# Refining a nanobody against a Hymenobacter DUF4138 protein

The starting design was a 126-residue nanobody set against a DUF4138 domain-containing protein from Hymenobacter, possibly a single domain of it. All structures and binding effects described here came from a predictive model, not from experiments.

Target sequence: MIQKLGIILLLIGLTSANGVAQSPRKVTRLRIVKTEFLGYREYVITDSTIRVEIHDVATTDSLLVREITSVERNQLLAPLDQVYLSGLKNSYQGKSTDTDMPGYTFMVVKGSFAKQINLYEYRLRCLYDVSVRLDALLPEAFRLNYATYTAK

Starting nanobody: QVQLVESGGGLVQAGGSLRLSCAASGNILRILDAGWYRQTPGSQRELVATIFDTLRSSAGNTNYVDSVKGRFTISGDNAKNTVYLQMSSLKPEDTAVYYCNLLGIIRGRGGVYNYWGQGTQVTVSS

Modelled complex:
Amino acid sequence: MIQKLGIILLLIGLTSANGVAQSPRKVTRLRIVKTEFLGYREYVITDSTIRVEIHDVATTDSLLVREITSVERNQLLAPLDQVYLSGLKNSYQGKSTDTDMPGYTFMVVKGSFAKQINLYEYRLRCLYDVSVRLDALLPEAFRLNYATYTAK
Amino acid sequence: QVQLVESGGGLVQAGGSLRLSCAASGNILRILDAGWYRQTPGSQRELVATIFDTLRSSAGNTNYVDSVKGRFTISGDNAKNTVYLQMSSLKPEDTAVYYCNLLGIIRGRGGVYNYWGQGTQVTVSS
């Protein structure tokens, strides 16, 4: 059963993470997957675009490519630039037992350093802040809506 | 539960061709990224080829180690949850155990995870 993982993420082949402090502070790539029971959405933020794919059993797949300026990109990613990514957990799960709520995976790259965080029913503040800024750049049908559920 | 099944390895003469396959089964929705690695005894595992976003099979989303450029091609088929490595003009120095690595989306509340295959032997005789 146990698979030895030589490399955790395919995007980065660097081996410098052991005992070494955080690599460059600015986010160079952000990828978000929202998983739902009957489909998923993928968000890729590059230097100059936001690409959104919506995959749903009931409908034809949807694609949006939105051009972004360097100013828009920097403002979008700023909440993550200050974050010490190696100090975050690889997964966060809230108290809910509802199996129909979406899952979220954030894959963050800072130069040669990569972090993947799986979240279920959990609002991690820095990721929430990015998601709000992301959604402000997207039409409603393509919005991520990460952790917009609030316990009352 | 996701399992990877690698196939297509074996013995081939120098100059020959093989096609490796890595099929994912279980509760996987989609392969996002994939890669092929190889290892010889006494050496560290070496990256051979990667493909990012397997739905968009464009030239800009693949990378190769220099020693295989022009000879090996990585590709994906998300309908079959399968990644391929087409190997041509094989040389004795390509002899190794080849491993696939997949980044996949898991159904339901599962999230995204990396998976490794068990490896398939490729032997190139001179």

Residues are numbered sequentially along each chain, without an antibody numbering scheme.

The nanobody lay mainly across the target's strands. In CDR1, Leu29 and Arg30 rested on target Tyr40, while Asp33 formed a salt bridge with target Arg31. In CDR2, Arg56 paired with target Glu53. In CDR3, Ile105 and Val112 covered target Val33, and the Val112 backbone hydrogen-bonded to target Thr105, Gln116 and Asn118.

## Round 1

Changing asparagine 114 to tyrosine in CDR3 was predicted to impair binding. The asparagine had only grazed target Leu10, and with tyrosine the model could not place the nanobody reliably. So faint a contact offered little explanation.

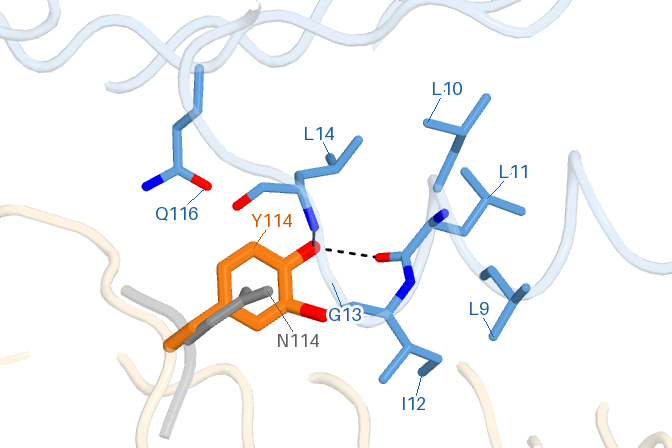
Asparagine 114 to tyrosine near target Leu10 and Gln116, with the old side chain gray, the new one orange and target residues blue. Each close-up shows one of several predicted models, with close polar atoms joined by dashes; the description keeps to bonds found in a majority of the models.

## Round 2

With glycine 111 to threonine in CDR3, the design ranked far lower. The glycine had brushed target Thr35, Thr105 and Asn118, whereas the variant had no dependable pose. A branched side chain may have crowded this spot or restricted a bend in the loop.

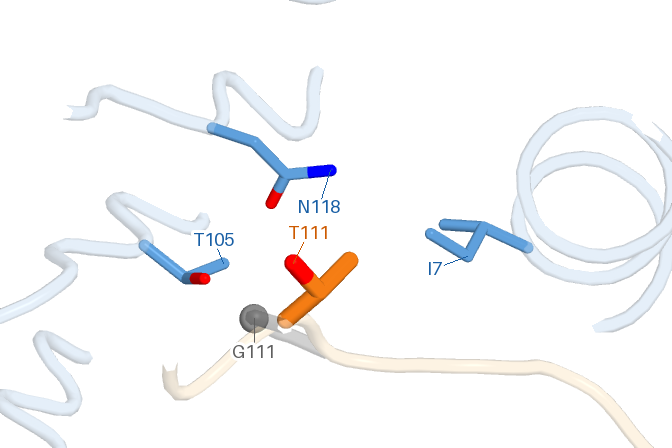
Glycine 111 to threonine, with target Thr105 and Asn118.

## Round 3

Leucine 32 to aspartate in CDR1 made the design much less likely to bind, by the model. The leucine had lightly touched target Arg31, Val33 and Glu42, and the variant's placement was uncertain. Despite the nearby arginine, a carboxylate probably sat poorly beside a valine and another acid.

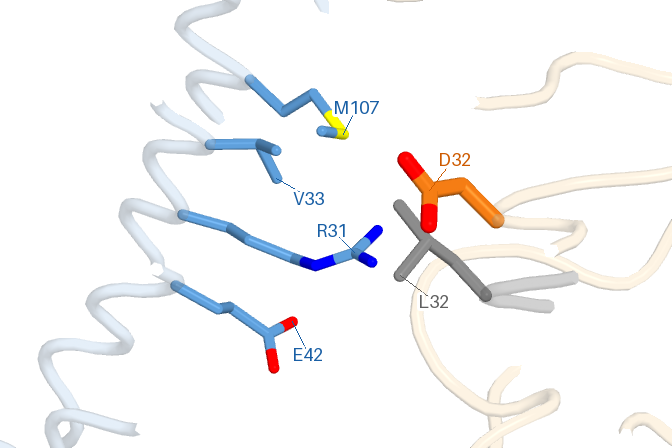
Leucine 32 to aspartate, with target Arg31, Val33 and Glu42.

## Round 4

Leucine 55 to arginine in CDR2, together with asparagine 114 to tyrosine in CDR3, was predicted to boost binding. Both changes were carried forward in the new running best.

Leu55 had hardly reached target Tyr40, but Arg55 formed salt bridges with target Glu42 and Glu53, despite the positive target Arg51 nearby. Tyr114 settled against target Ile8 and Leu10. The pose shifted, costing binder Arg30 its hydrogen bond to Tyr40 and binder Val112 its packing on Gln116, while relieving a close approach of like charges between binder Asp53 and target Glu42.

Since the tyrosine alone had ranked lower, the arginine probably drove the gain, though the two may have cooperated.

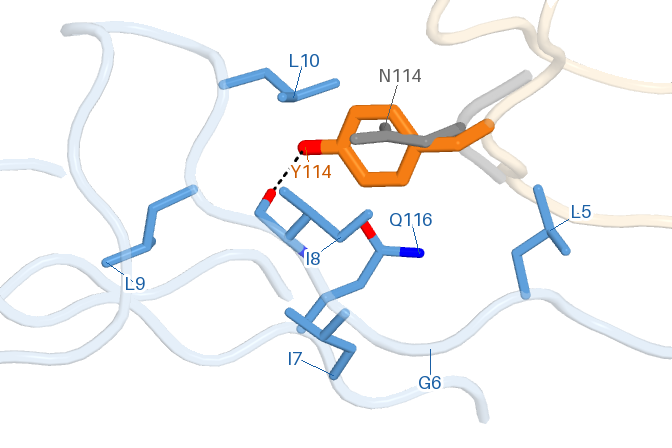
Asparagine 114 to tyrosine, with target Ile8, Leu9 and Leu10.

## Round 5

Two CDR3 changes, glycine 108 to aspartate and glycine 110 to tyrosine, were inferior by the score to the running best. Both glycines had skimmed target Thr35, with Gly108 also near Glu36 and Phe37. Asp108 kept only the faint Thr35 contact, while Tyr110 hydrogen-bonded to target Gln93 and lay against Tyr120.

The added contacts did not account for the decline. An acid near target Glu36 might have been unfavorable, but neither change was tested separately.

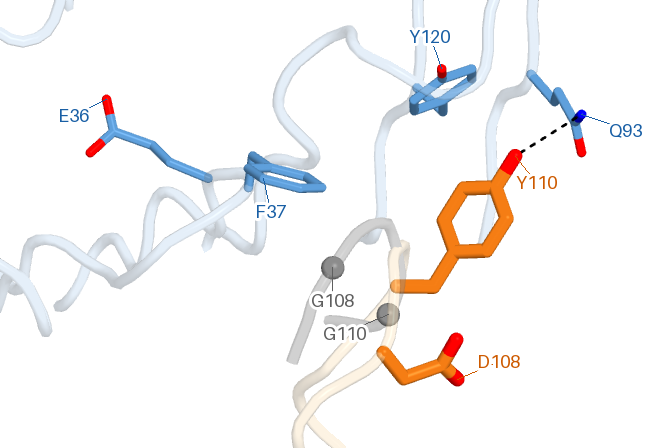
Glycine 108 to aspartate and glycine 110 to tyrosine, with target Glu36, Phe37, Gln93 and Tyr120.

## Round 6

Phenylalanine 52 to glutamate in CDR2 was predicted to diminish binding sharply. The ring had rested against target Leu11, Arg29 and Arg31, and the model found no convincing arrangement with glutamate. Arginines offer flat faces and long hydrocarbon stems as well as charge, so this patch may have suited an aromatic ring better than an acid.

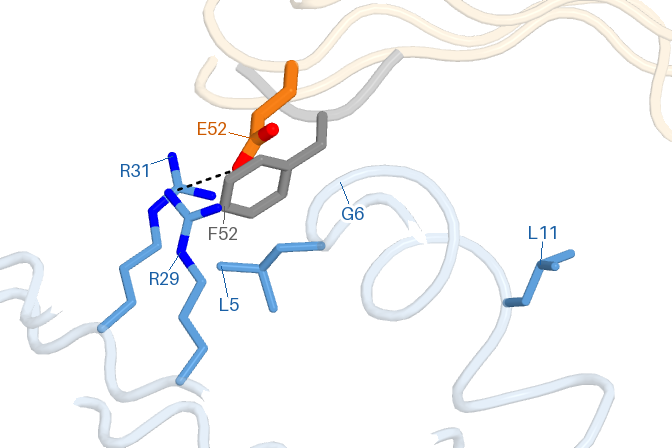
Phenylalanine 52 to glutamate, with target Leu11, Arg29 and Arg31.

## Round 7

Glycine 104 to methionine in CDR3 ranked higher and joined the running best. Neither residue made lasting contact with the target, so the interface did not explain the gain. Methionine may have helped support the loop's shape.

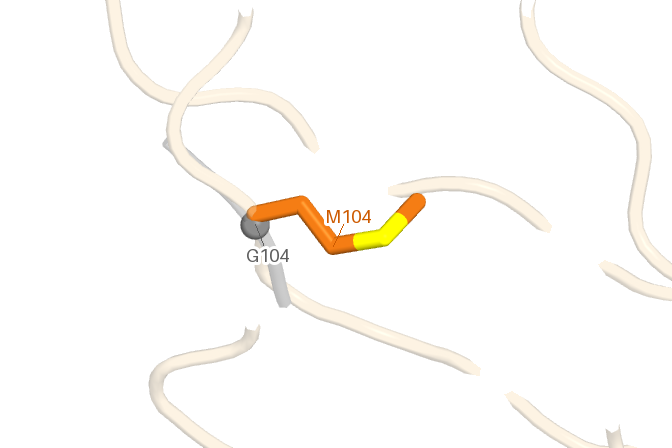
Glycine 104 to methionine, with no target residue close enough to be drawn.

## Round 8

In CDR1, leucine 32 to lysine and aspartate 33 to isoleucine together left the design far less likely to bind, by the model. Leu32 had leaned on target Arg31, and Asp33 had formed a salt bridge with it. The variant could not be positioned with confidence. Removing the acid while adding a positive charge beside that arginine plausibly turned attraction into repulsion.

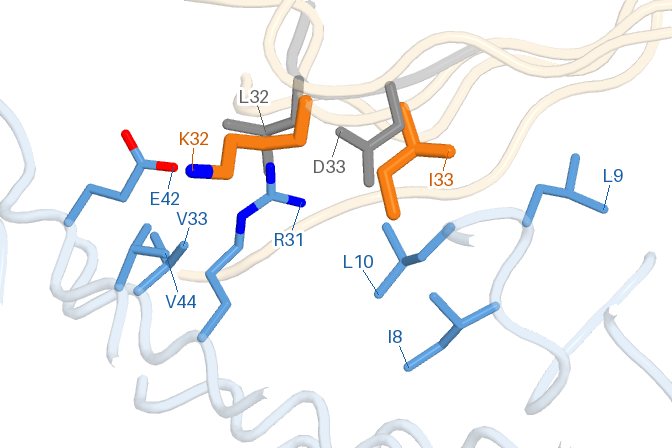
Leucine 32 to lysine and aspartate 33 to isoleucine, laid onto the earlier design's pose, with target Arg31, Val33 and Glu42.

## Round 9

Valine 112 to glutamine with tyrosine 114 to glutamate, both in CDR3, ranked far below the running best. Val112 had nestled against target Val33 and Thr105, its backbone hydrogen-bonded to Gln116. Tyr114 had by then only glanced off target Lys4 and Gln116. No reliable pose emerged. Losing the valine's compact nonpolar fit was a plausible cause, but the glutamate could also have contributed.

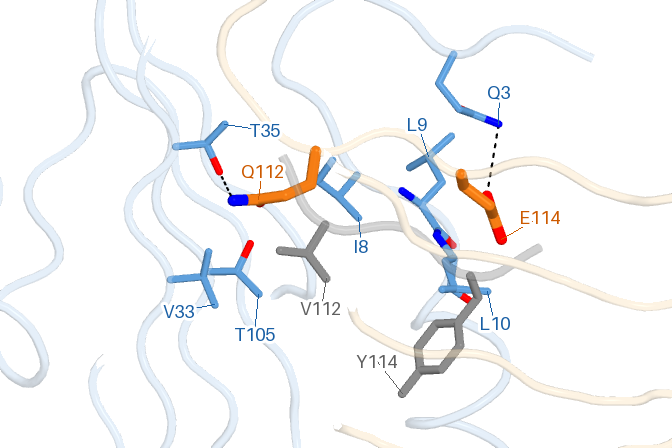
Valine 112 to glutamine and tyrosine 114 to glutamate, with target Leu10, Val33 and Thr105.

## Round 10

Arginine 55 to serine in CDR2 was predicted to impair binding severely. The salt bridges to target Glu42 and Glu53 disappeared, and serine found no steady partner. Binder Arg30 no longer sat close to the like charge of target Arg31, but that relief evidently did not compensate. This single change supported the idea that the acidic pair favored a long, positive side chain.

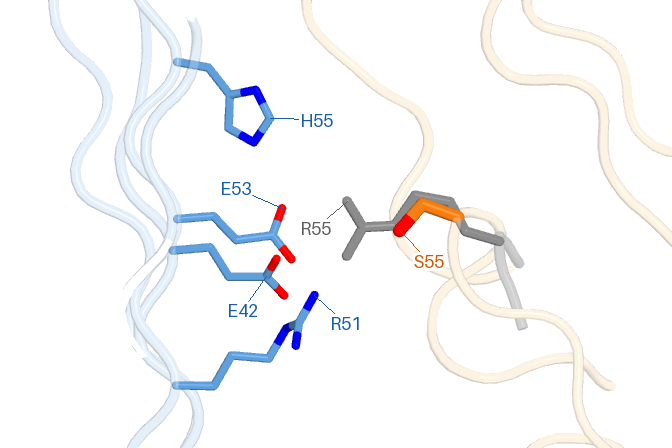
Arginine 55 to serine, with target Glu42, Arg51 and Glu53.

## Round 11

Glycine 110 to proline in CDR3 was superior by the score and was kept in the running best. Where glycine had barely met target Thr35 and Gly103, proline packed against Tyr120. The pose shifted, bringing binder Val112 onto target Met107 and binder Tyr113 onto target Asn118.

Tyrosine at this position had also reached Tyr120, in a pair of changes that ranked lower. Proline's benefit may therefore have come partly from stiffening the loop in a suitable shape.

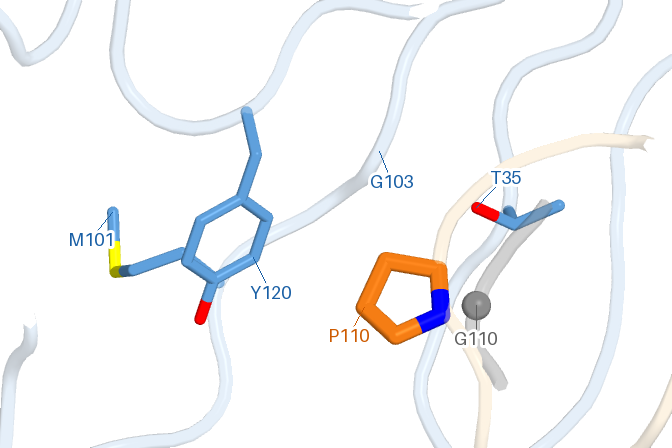
Glycine 110 to proline, with target Thr35, Gly103 and Tyr120.

## Round 12

Combining arginine 30 to phenylalanine in CDR1 with glycine 111 to glutamine in CDR3 was predicted to diminish binding greatly. Arg30 had packed on and hydrogen-bonded to target Tyr40 while pairing with Glu42. Phe30 offered only packing, against target Leu38, Gly39, Tyr40 and Val57. Gln111 touched target Asn118 but lacked the glycine's backbone hydrogen bond to Thr35.

As the pose moved, binder Leu32 gained target Val33 and Tyr40, but binder Leu29 left Gly39 and Tyr40. Binder Arg55 lost target Glu42, and binder Asp53 approached the like charge of target Glu53. The new packing apparently could not replace the polar contacts.

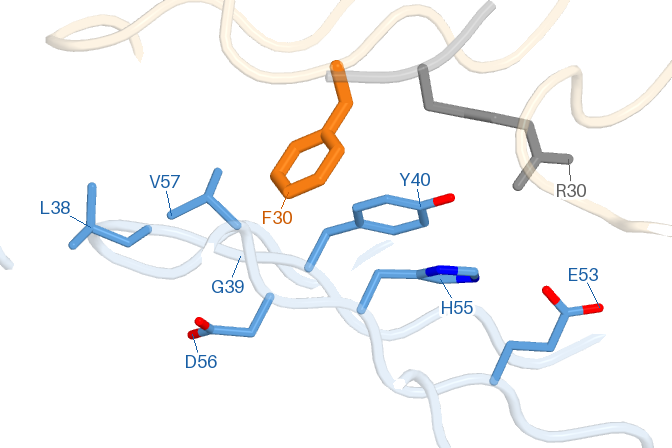
Arginine 30 to phenylalanine, with target Leu38, Gly39, Tyr40 and Val57.

## Round 13

The design ranked much lower with arginine 107 to tryptophan and valine 112 to tyrosine in CDR3. Arg107 had only brushed target Phe37 and Val57. Val112 had fitted among target Val33, Thr105 and Met107, with backbone hydrogen bonds to Thr105, Gln116 and Asn118. The variant's pose was unresolved. Tyrosine may have been too bulky for that site, although the tryptophan's share remained unknown.

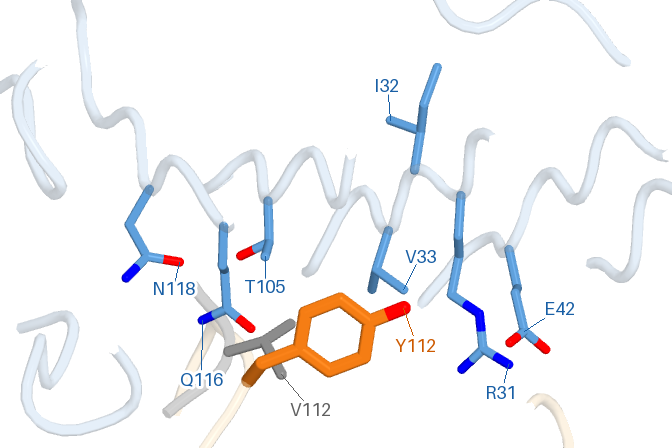
Valine 112 to tyrosine, with target Val33, Thr105, Gln116 and Asn118.

## Round 14

Threonine 50 to isoleucine in CDR2, alongside glycine 111 to alanine in CDR3, proved far inferior by the score. Thr50 had scarcely touched target Gly13, while the Gly111 backbone had hydrogen-bonded to target Thr35. The model gave no trustworthy placement afterward. As with threonine and glutamine, the result suggested little tolerance for a side chain at 111, though the isoleucine could have shared the blame.

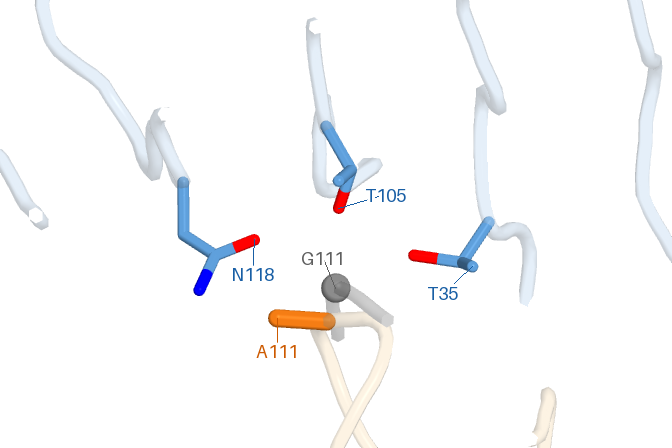
Glycine 111 to alanine, with target Thr35, Thr105 and Asn118.

## Round 15

Arginine 55 to phenylalanine in CDR2 made binding less likely, by the model. The ring held no stable contact in place of the salt bridges to target Glu42 and Glu53. In the shifted pose, binder Arg30 lost target Glu42, binder Ile105 left target Val33, and binder Asp53 neared the like charge of target Glu53.

Binder Arg56 paired with that glutamate and binder Leu32 reached target Tyr40, which perhaps made the decline milder than with serine. Bulk alone did not appear to substitute for charge.

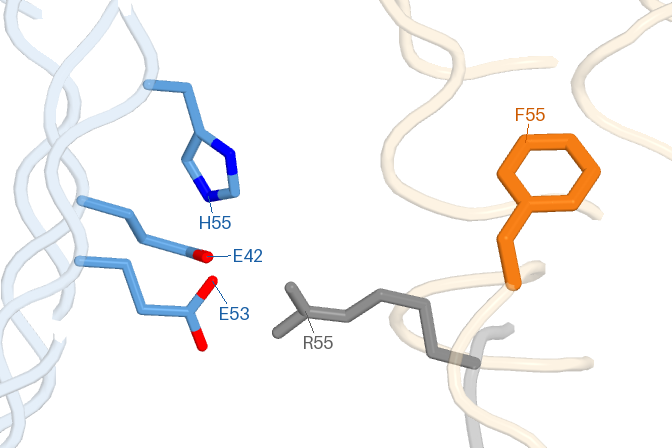
Arginine 55 to phenylalanine, with target Glu42, Glu53 and His55.

## The final design

The best design overall came from round 11. It carried leucine 55 to arginine, glycine 104 to methionine, glycine 110 to proline and asparagine 114 to tyrosine. It ranked far higher than the start, with a confidently predicted interface.

Final nanobody: QVQLVESGGGLVQAGGSLRLSCAASGNILRILDAGWYRQTPGSQRELVATIFDTRRSSAGNTNYVDSVKGRFTISGDNAKNTVYLQMSSLKPEDTAVYYCNLLMIIRGRPGVYYYWGQGTQVTVSS

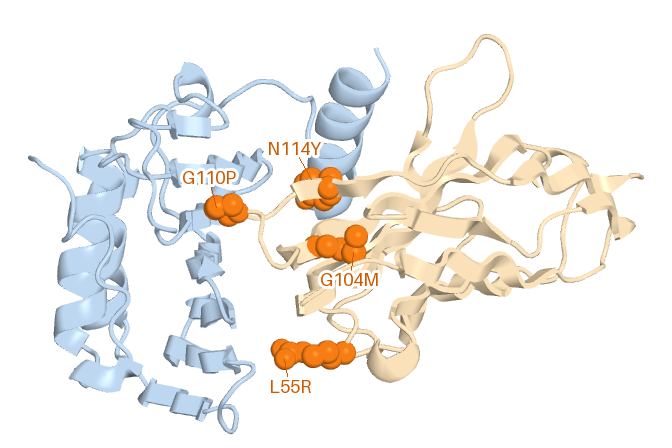
The final complex, with the target pale blue, the nanobody pale orange and side chains that differ from the start as orange spheres.

## What this target wants

The predictions favor complementary charge across the target's strands. Binder Arg55, the best-supported choice, meets target Glu42 and Glu53. Binder Arg30 engages Glu42 and Tyr40, while binder Asp33 and Leu32 meet target Arg31.

They also favor a closely fitted CDR3: proline at 110 against target Tyr120, glycine at 111 beside Thr35, and a compact valine at 112 among Val33, Thr105 and Met107, with its backbone free to hydrogen-bond. Binder Leu29 and Ile105 add nonpolar cover on target Tyr40, and Met104 seems to help indirectly. Tyr114 rests on target Leu10, but was favored only in company with Arg55.

The model disfavors acids at binder positions 32 and 52, uncharged replacements for Arg55, and probably any side chain at 111. Larger residues at 112 and loss of Arg30 or Asp33 also look risky, although those were tested only in paired changes.